# Refining a minibinder against FlgN, substitution by substitution

The target is the flagella synthesis protein FlgN from Methylomagnum ishizawai. The binding site is an extended, mostly helical surface where leucines, valines and alanines lie among charged side chains, with short loops also taking part.

Target sequence: MSTTPQTLCELFRATLDGLREMHGLLQQESVALGGRDAAALERIALTKQELVPILDRLAAEQRRFFAAGPEQAGGIEAYLASAKPEAGMAGALRADWREILRLLAVCKHQNEENGAYIGLLRRHVENALDILHGPVQAEATYGRDGVKRRGGVHSRRFYAV

The starting design is a 74-residue minibinder that meets this surface mainly through its long second helix and its third helix.

Starting sequence: MVEKIKKQLEELKKEAKENPIEDEDYKLPIYILEIKYNIFYNQSPLVEKLKELKKVAEEKGYDYKDVLNAFLSS

A model of the two together, with the target as the first chain:
């Protein structure tokens, strides 16, 4: 794989496209959480899962450009000092990297907010399930043997009466 | 999967601390792992529980969103 400035420029553009898509998915997720929309949440999760390996590959490729020499001076400025591209391309690479960092911060914040809300909603869903599964039944039923099928004392006592 | 993602996150965050000049280089891979963690630790379990609630509520004649809204409003 080439480490030319043009290759890095292409990687940054692909990364920006991927992060813009992820940001949109995180915003859709926030809306779907507010609507308790299980189908939308599932679709968004699947789409995010498809995007993650793309971003993983781009990150790995970018780190090859930023791998420091023996002095461990990494990052975009170390790369530019070594590669010495034209000033116009150096400027474009810096601008794109700054935008990548900005989008990462935005995505991180939205992801953390969504995660916190998911935690709250999950607890309420679990509480609702517990109540729906609980032994809330009509009172006395008249019938042979008086057997009830769910919780409570009657349900746990089968008499041969 | 969640434990694998958590381990990877810890390793990358440790590596980033050991290389402070390159901290920005680690932001993308760390954020991707944080998103993966949220998908598998938070989002997928919620979706599973919502589907279960939908099924149980419908069996009892309720819409699951109405059930949830009753709990969230109390």
């Amino acid at each position: 794989m080439s480490t030319t400035p043009q290759t890095l420029c292409e990687l940054f553009r692909a990364t920006l496209d991927g992060l813009r898509e992820m940001h949109g998915l995180l915003q859709q997720e926030s809306v779907a959480l507010g609507g308790r929309d299980a189908a939308a949440l599932e679709r968004i999760a699947l789409t995010k899962q498809e995007l993650v390996p793309i971003l993983d590959r781009l990150a790995a490729e970018q780190r090859r450009f930023f791998a420091a020499g023996p002095e461990q001076a990494g990052g975009i400025e170390a790369y530019l000092a070594s590669a010495k591209p034209e000033a116009g391309m150096a400027g474009a690479l810096r601008a794109d990297w700054r935008e990548i960092l900005r989008l990462l911060a935005v995505c991180k914040h939205q992801n953390e907010e969504n995660g916190a809300y998911i935690g709250l909603l999950r607890r309420h869903v679990e509480n609702a399930l517990d109540i729906l599964h609980g032994p809330v039944q009509a009172e006395a039923t008249y019938g042979r043997d008086g057997v009830k099928r769910r919780g409570g004392v009657h349900s746990r006592r089968f008499y041969a009466v | 999967m969640v434990e694998k993602i958590k381990k990877q996150l810890e390793e990358l965050k440790k590596e980033a601390k050991e290389n402070p000049i390159e901290d920005e280089d680690y932001k993308l891979p760390i954020y991707i792992l944080e998103i993966k963690y949220n998908i598998f630790y938070n989002q997928s379990p919620l979706v599973e529980k919502l589907k279960e609630l939908k099924k149980v509520a419908e069996e009892k004649g309720y819409d699951y969103k109405d059930v949830l809204n009753a709990f969230l409003s109390s």

Every structure and effect described here comes from a computer prediction, with nothing measured in a lab. Each trial alters the best design so far, called the reference, and is judged against it.

## The middle helix and its neighbours

Trial 1 makes the substitution L53P, and the modelled interaction gets weaker. Leu53, in the binder's second helix, rests against target Val125, Ala128 and Leu129, whereas proline keeps no lasting contact. Binder Pro45, Leu50 and Val56 also lose contacts with the same target helix. Proline cannot donate a backbone hydrogen bond, so it may disturb the binder helix as well as removing nonpolar surface. The starting design remains the reference.

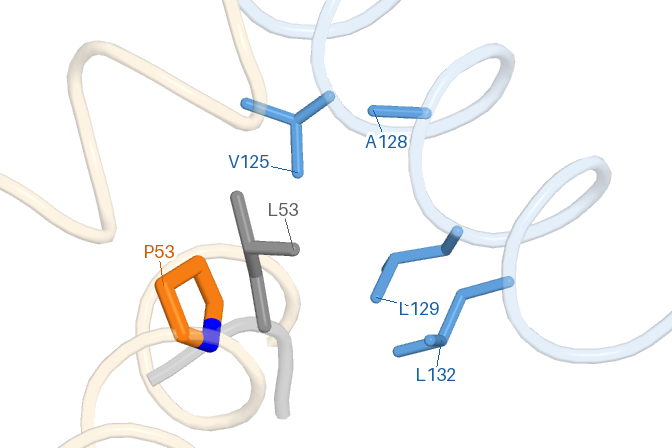
L53P is shown with the old side chain in gray, the new one in orange, and target Val125, Ala128, Leu129 and Leu132 in blue. These views use one predicted model apiece and draw its polar contacts as dashes; some don't hold up in repeat predictions, and the text doesn't count them.

In trial 2, L53F is predicted to be harmless, though no better. Phenylalanine keeps leucine's partners and also reaches target Leu132, while binder Lys60 loses its hydrogen bond to that residue's backbone. The site seems to have room for a ring without rewarding it, and leucine stays.

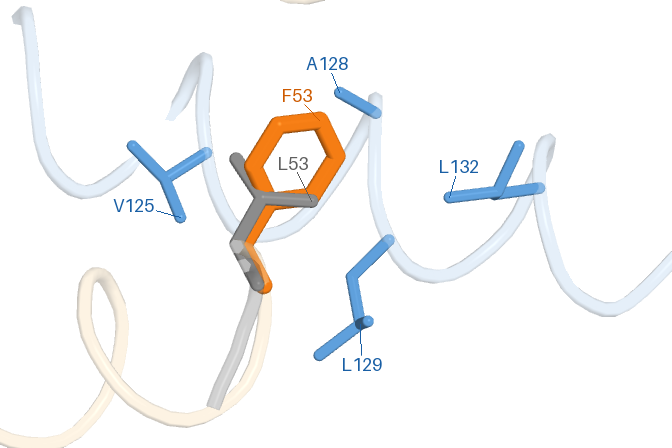
L53F is shown with target Val125, Ala128, Leu129 and Leu132.

Trial 3, I32L, leaves the modelled interaction about the same. Early in the second helix, binder Ile32 touches target Leu55 and Asp56, and leucine retains only Leu55. The two side chains match in size and differ in branching, which apparently matters little here. The substitution is not kept.

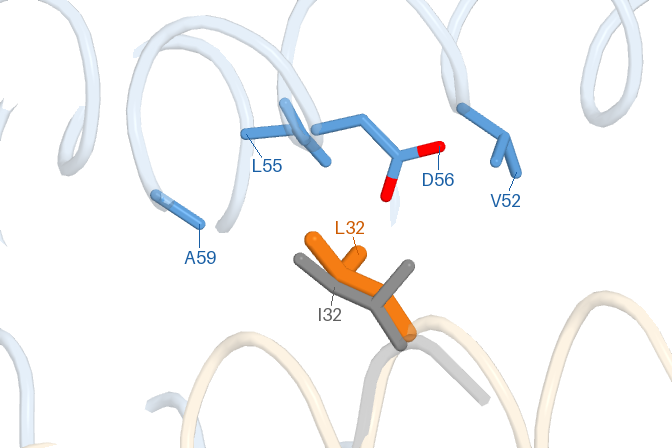
I32L is shown with target Val52, Leu55, Asp56 and Ala59.

Trial 4 combines L50Y/Y64F, with no clear predicted effect. Binder Tyr50 keeps leucine's contacts with target Ala38 and Val125 and adds Leu41. In the third helix, binder Phe64 lacks the hydroxyl of Tyr64, loses its hydrogen bonds to the backbone of target Arg36 and Ala38, and finds no regular partner. A gain could be cancelling a loss, or both substitutions could be neutral. Neither is retained.

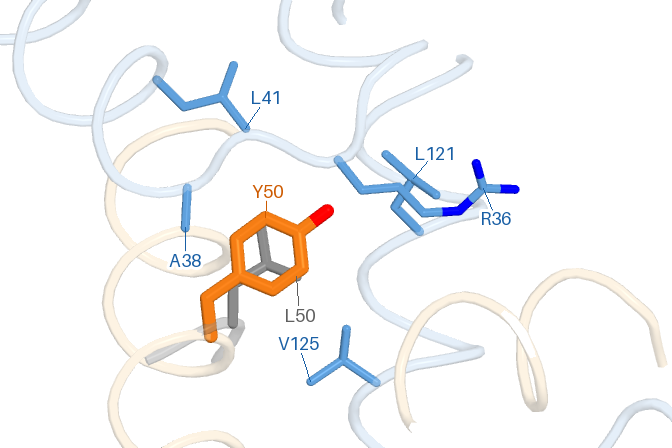
The L50Y substitution of this pair is shown with target Arg36, Ala38, Leu41, Leu121 and Val125.

Trial 5, L53W/L72Q, is predicted to be harmful. Binder Trp53 touches the same target residues as phenylalanine does at that position. Near the binder's end, Gln72 stays against target His124 and adds a hydrogen bond to Arg36, but binder Tyr64 and Lys65 lose contacts in that region. Tryptophan may be too bulky, or glutamine too polar to replace leucine; the pair cannot tell us which. Both are discarded.

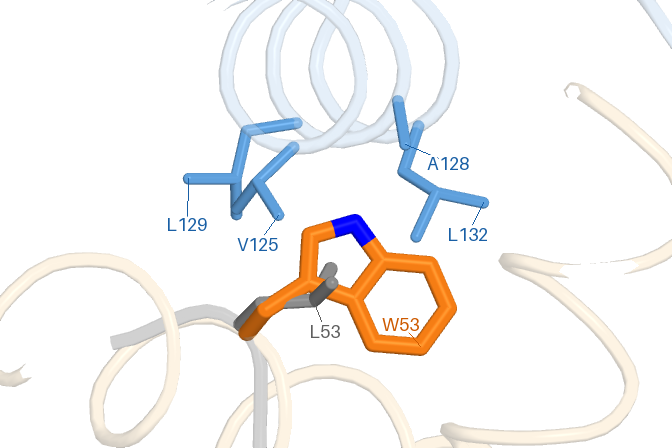
L53W is shown with target Val125, Ala128, Leu129 and Leu132.

Trial 6 takes L50Y alone, and the modelled interaction holds level. Tyrosine again adds target Leu41 to the contacts with Ala38 and Val125, while binder Lys65 parts from target Arg36. Read alongside trial 4, this suggests that Y64F is also close to neutral, at least when Tyr50 is present. The reference is unchanged.

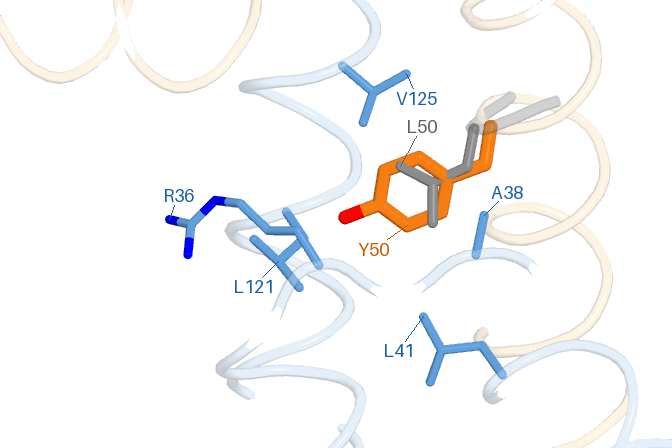
L50Y is shown with target Arg36, Ala38, Leu41, Leu121 and Val125.

## Along the target helix from Ile118 to His133

In trial 7, N42W makes little predicted difference. Asn42, midway along the binder's second helix, lies against target Ile118. Tryptophan extends this contact to Gly119, while binder Pro45 loses touch with target Arg122. The large ring may simply lie on the surface without filling a pocket, and it is not adopted.

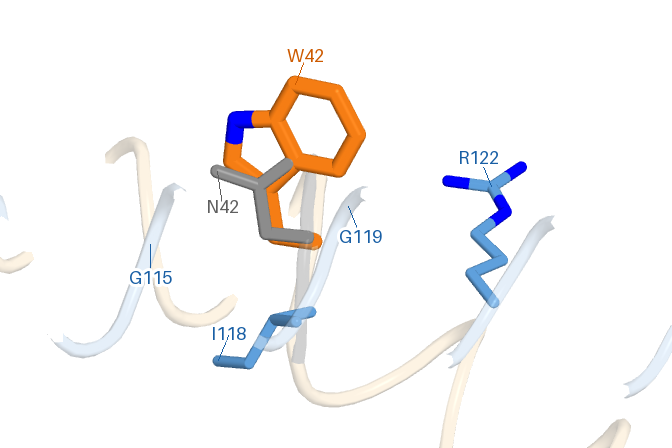
N42W is shown with target Gly115, Ile118, Gly119 and Arg122.

Trial 8 introduces L68H, and the modelled interaction weakens. From the third helix, binder Leu68 nestles among target Arg36, Leu121, His124 and Val125. Histidine holds only Arg36 and Val125, and binder Tyr64 and Lys65 lose contacts too. A flat, polar ring probably suits this partly nonpolar hollow less well than leucine, which stays.

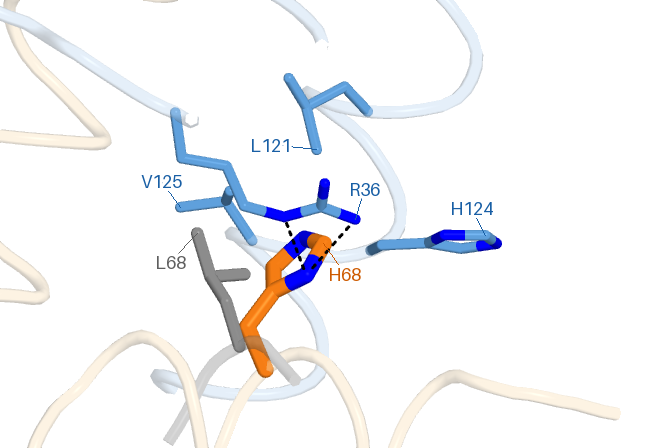
L68H is shown with target Arg36, Leu121, His124 and Val125.

Trial 9, V56Y, is predicted to be neutral. Late in the second helix, binder Val56 meets target Leu129, Leu132 and His133. Tyrosine touches only His133, and binder Lys60 and Tyr62 lose interactions with target Leu132. The contacts do not explain why these losses cost so little. The starting design is still the reference.

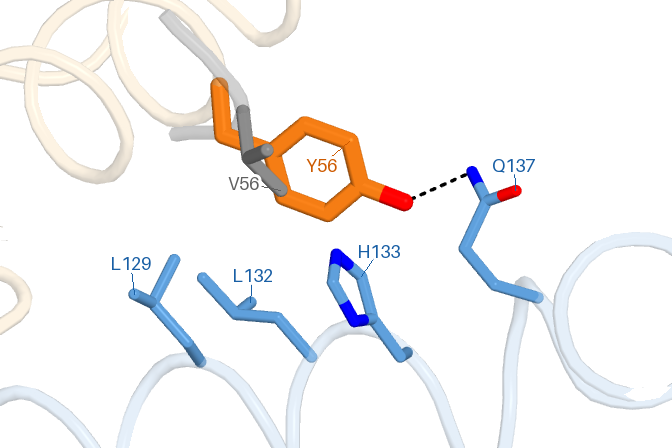
V56Y is shown with target Leu129, Leu132, His133 and Gln137.

## The patch around target Ala45

Trial 10 makes S44F, and the modelled interaction gets stronger. Ser44, in the binder's second helix, only grazes target Gln49. Phenylalanine spreads over target Ala45, Leu46 and Gln49, and neighbouring binder Gln43 gains a hydrogen bond to target Glu29. Binder Ile32 and Ile39 give up contacts with target Asp56 and Gln49, respectively. The likely benefit is that the ring buries nonpolar surface that a small, polar serine leaves uncovered. The S44F design becomes the reference.

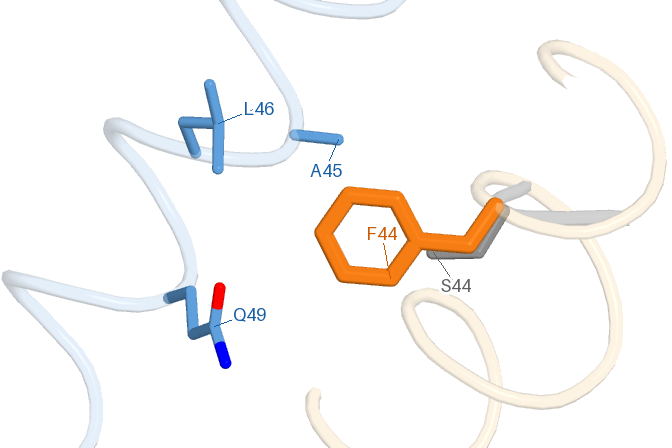
S44F is shown with target Ala45, Leu46 and Gln49.

## The loop around target Gly74

Trial 11, E22K, is predicted to be helpful. In the loop before the second helix, binder Glu22 touches target Gly74, and lysine reaches Gly75 as well. The surroundings shift: binder Glu24 gains a hydrogen bond to target Trp97 and approaches Glu77, while binder Asp25 loses interactions with target Phe66 and Gly75.

Lys22 forms no salt bridge. However, this stretch of the binder is rich in acidic residues, so reversing one charge may ease its approach to target Glu77 or let the loop settle differently. E22K joins S44F in the reference.

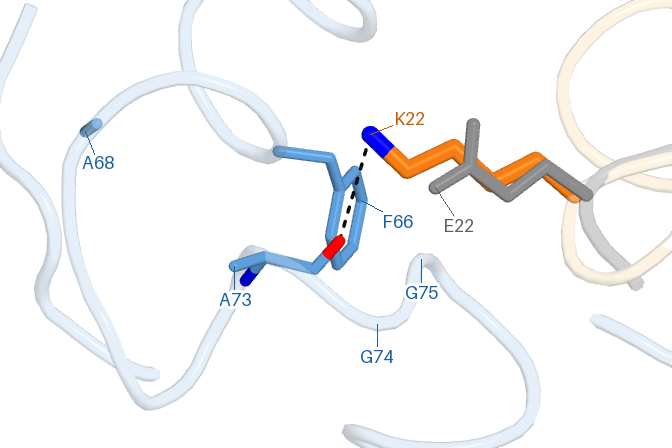
E22K is shown with target Phe66, Ala68, Ala73, Gly74 and Gly75.

## Around target Arg122 and Lys108

Trial 12 combines L46F/K49E, and the modelled interaction strengthens. Both positions are in the binder's second helix. Phe46 keeps leucine's contacts with target Ile118, Leu121 and Arg122 and reaches across to Leu33 and Leu41. Binder Lys49 only brushes target Val125, Glu126 and Leu129, whereas glutamate forms a salt bridge with Arg122, despite lying near the like-charged Glu126. Fuller packing and better charge pairing are both plausible causes, and this trial alone cannot separate them. Both substitutions enter the reference.

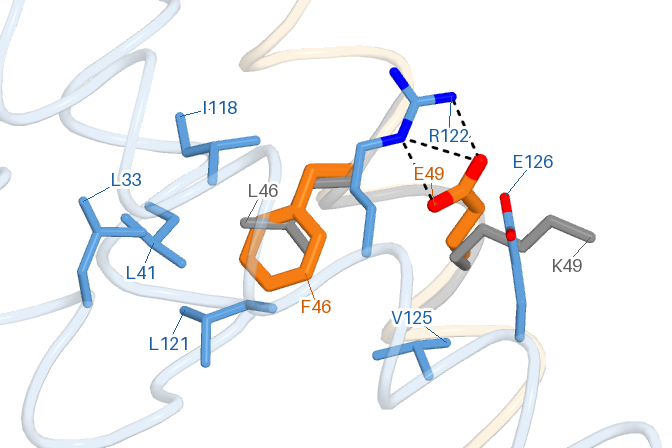
L46F/K49E is shown with target Leu33, Leu41, Ile118, Leu121, Arg122, Val125 and Glu126.

In trial 13, Y31V is predicted to be harmless but brings no gain. Early in the binder's second helix, valine touches target Leu104 and Lys108 just as tyrosine does. Binder Lys27 and Ile32 pick up contacts with target Leu101 and Asp56, respectively. The aromatic ring appears dispensable, although the reference keeps it.

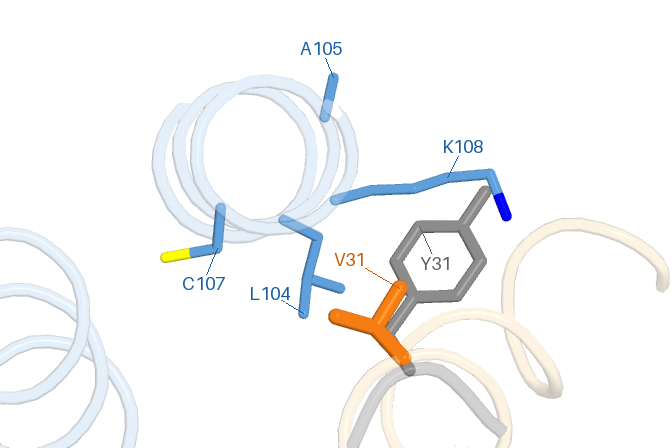
Y31V is shown with target Leu104, Ala105, Cys107 and Lys108.

Trial 14 makes the reversion F46L, and the modelled interaction hardly changes. Leucine gives up target Leu33 and Leu41 but still meets Ile118, Leu121 and Arg122. Because binder Glu49 remains, this variant separates the substitutions of trial 12: the gain there probably comes mainly from K49E and its salt bridge. The reversion offers no advantage, so the reference retains Phe46.

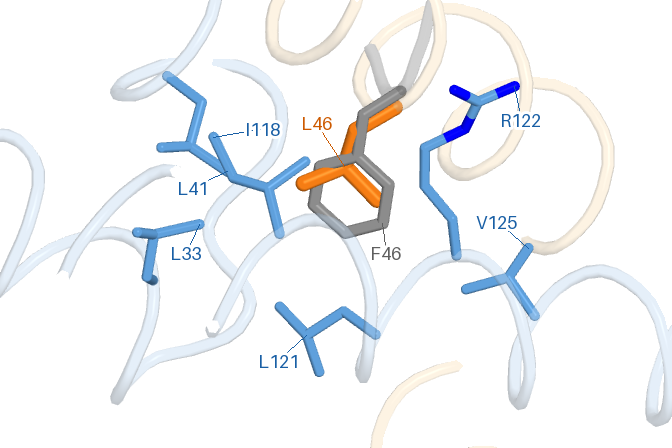
F46L is shown with target Leu33, Leu41, Ile118, Leu121, Arg122 and Val125.

## Beside target Gln49 and Leu132

Trial 15, F40Y, has no appreciable predicted effect. Phe40, in the binder's second helix, leans on target Gln49, and tyrosine adds a hydrogen bond to the same residue. Such a bond often just replaces bonds to water, which may be why it adds so little. Phenylalanine stays.

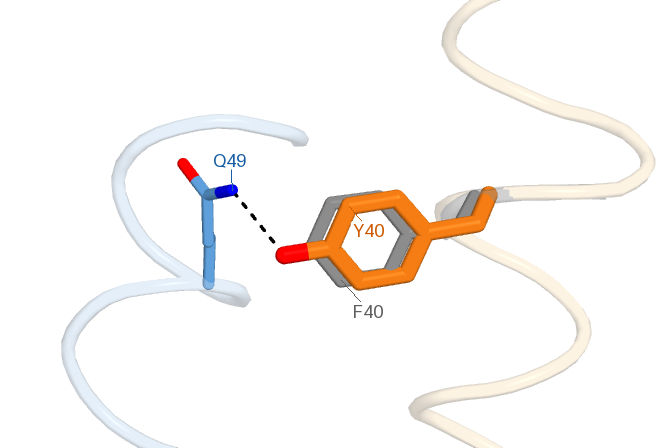
F40Y is shown with target Gln49.

With V67I in trial 16, the modelled interaction is about as strong as before. Val67, in the binder's third helix, is scarcely in contact with target Ala128. The longer isoleucine reaches target Leu132, and binder Leu53 gains contact with target Ala128. One extra carbon presumably buries too little to matter, and the reference stands.

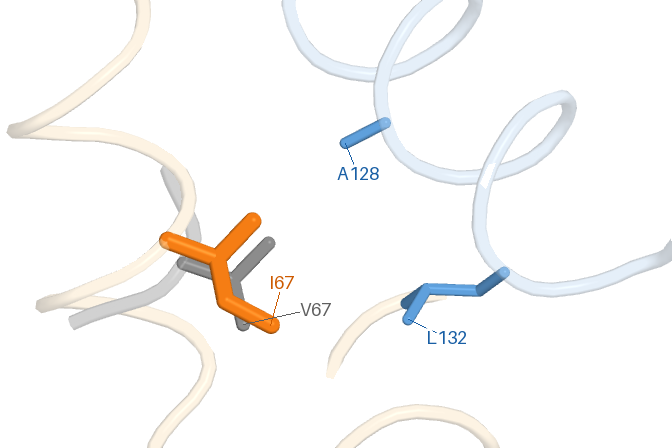
V67I is shown with target Ala128 and Leu132.

## The whole interface

The best design is the one from trial 12, carrying E22K/S44F/L46F/K49E. Its modelled interaction is far stronger than that of the starting design, and its interface is predicted with confidence.

Final sequence: MVEKIKKQLEELKKEAKENPIKDEDYKLPIYILEIKYNIFYNQFPFVEELKELKKVAEEKGYDYKDVLNAFLSS

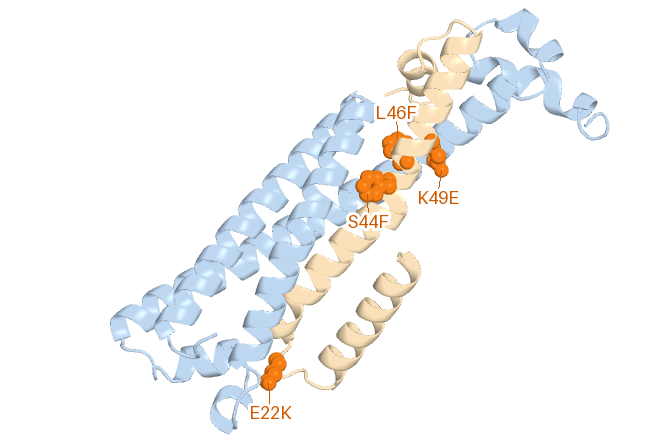
The final complex is shown with the target in pale blue, the binder in pale orange and the side chains of E22K/S44F/L46F/K49E as orange spheres.

## What FlgN wants from a binder

The predictions favor a nonpolar face against the target helix around Val125, with leucine or phenylalanine at binder position 53 and leucine at 68. They also favor phenylalanine at binder position 44, covering target Ala45 and Leu46. Binder position 46 can meet target Ile118 and Leu121 with either leucine or phenylalanine.

The preferred charge depends on the location. Glutamate is favored at binder position 49, opposite target Arg122, while lysine is favored over glutamate at binder position 22, beside the target's glycine loop.

In the binder, the predictions argue against proline at 53, histidine at 68 and the combination of Trp53 with Gln72. They are largely indifferent to the substitutions tried at 31, 32, 40, 42, 50, 56, 64 and 67, even where these add a contact. They favor keeping the helix intact and giving underused positions a well-matched partner, such as a nonpolar patch or an opposite charge, over enlarging side chains that already meet the target.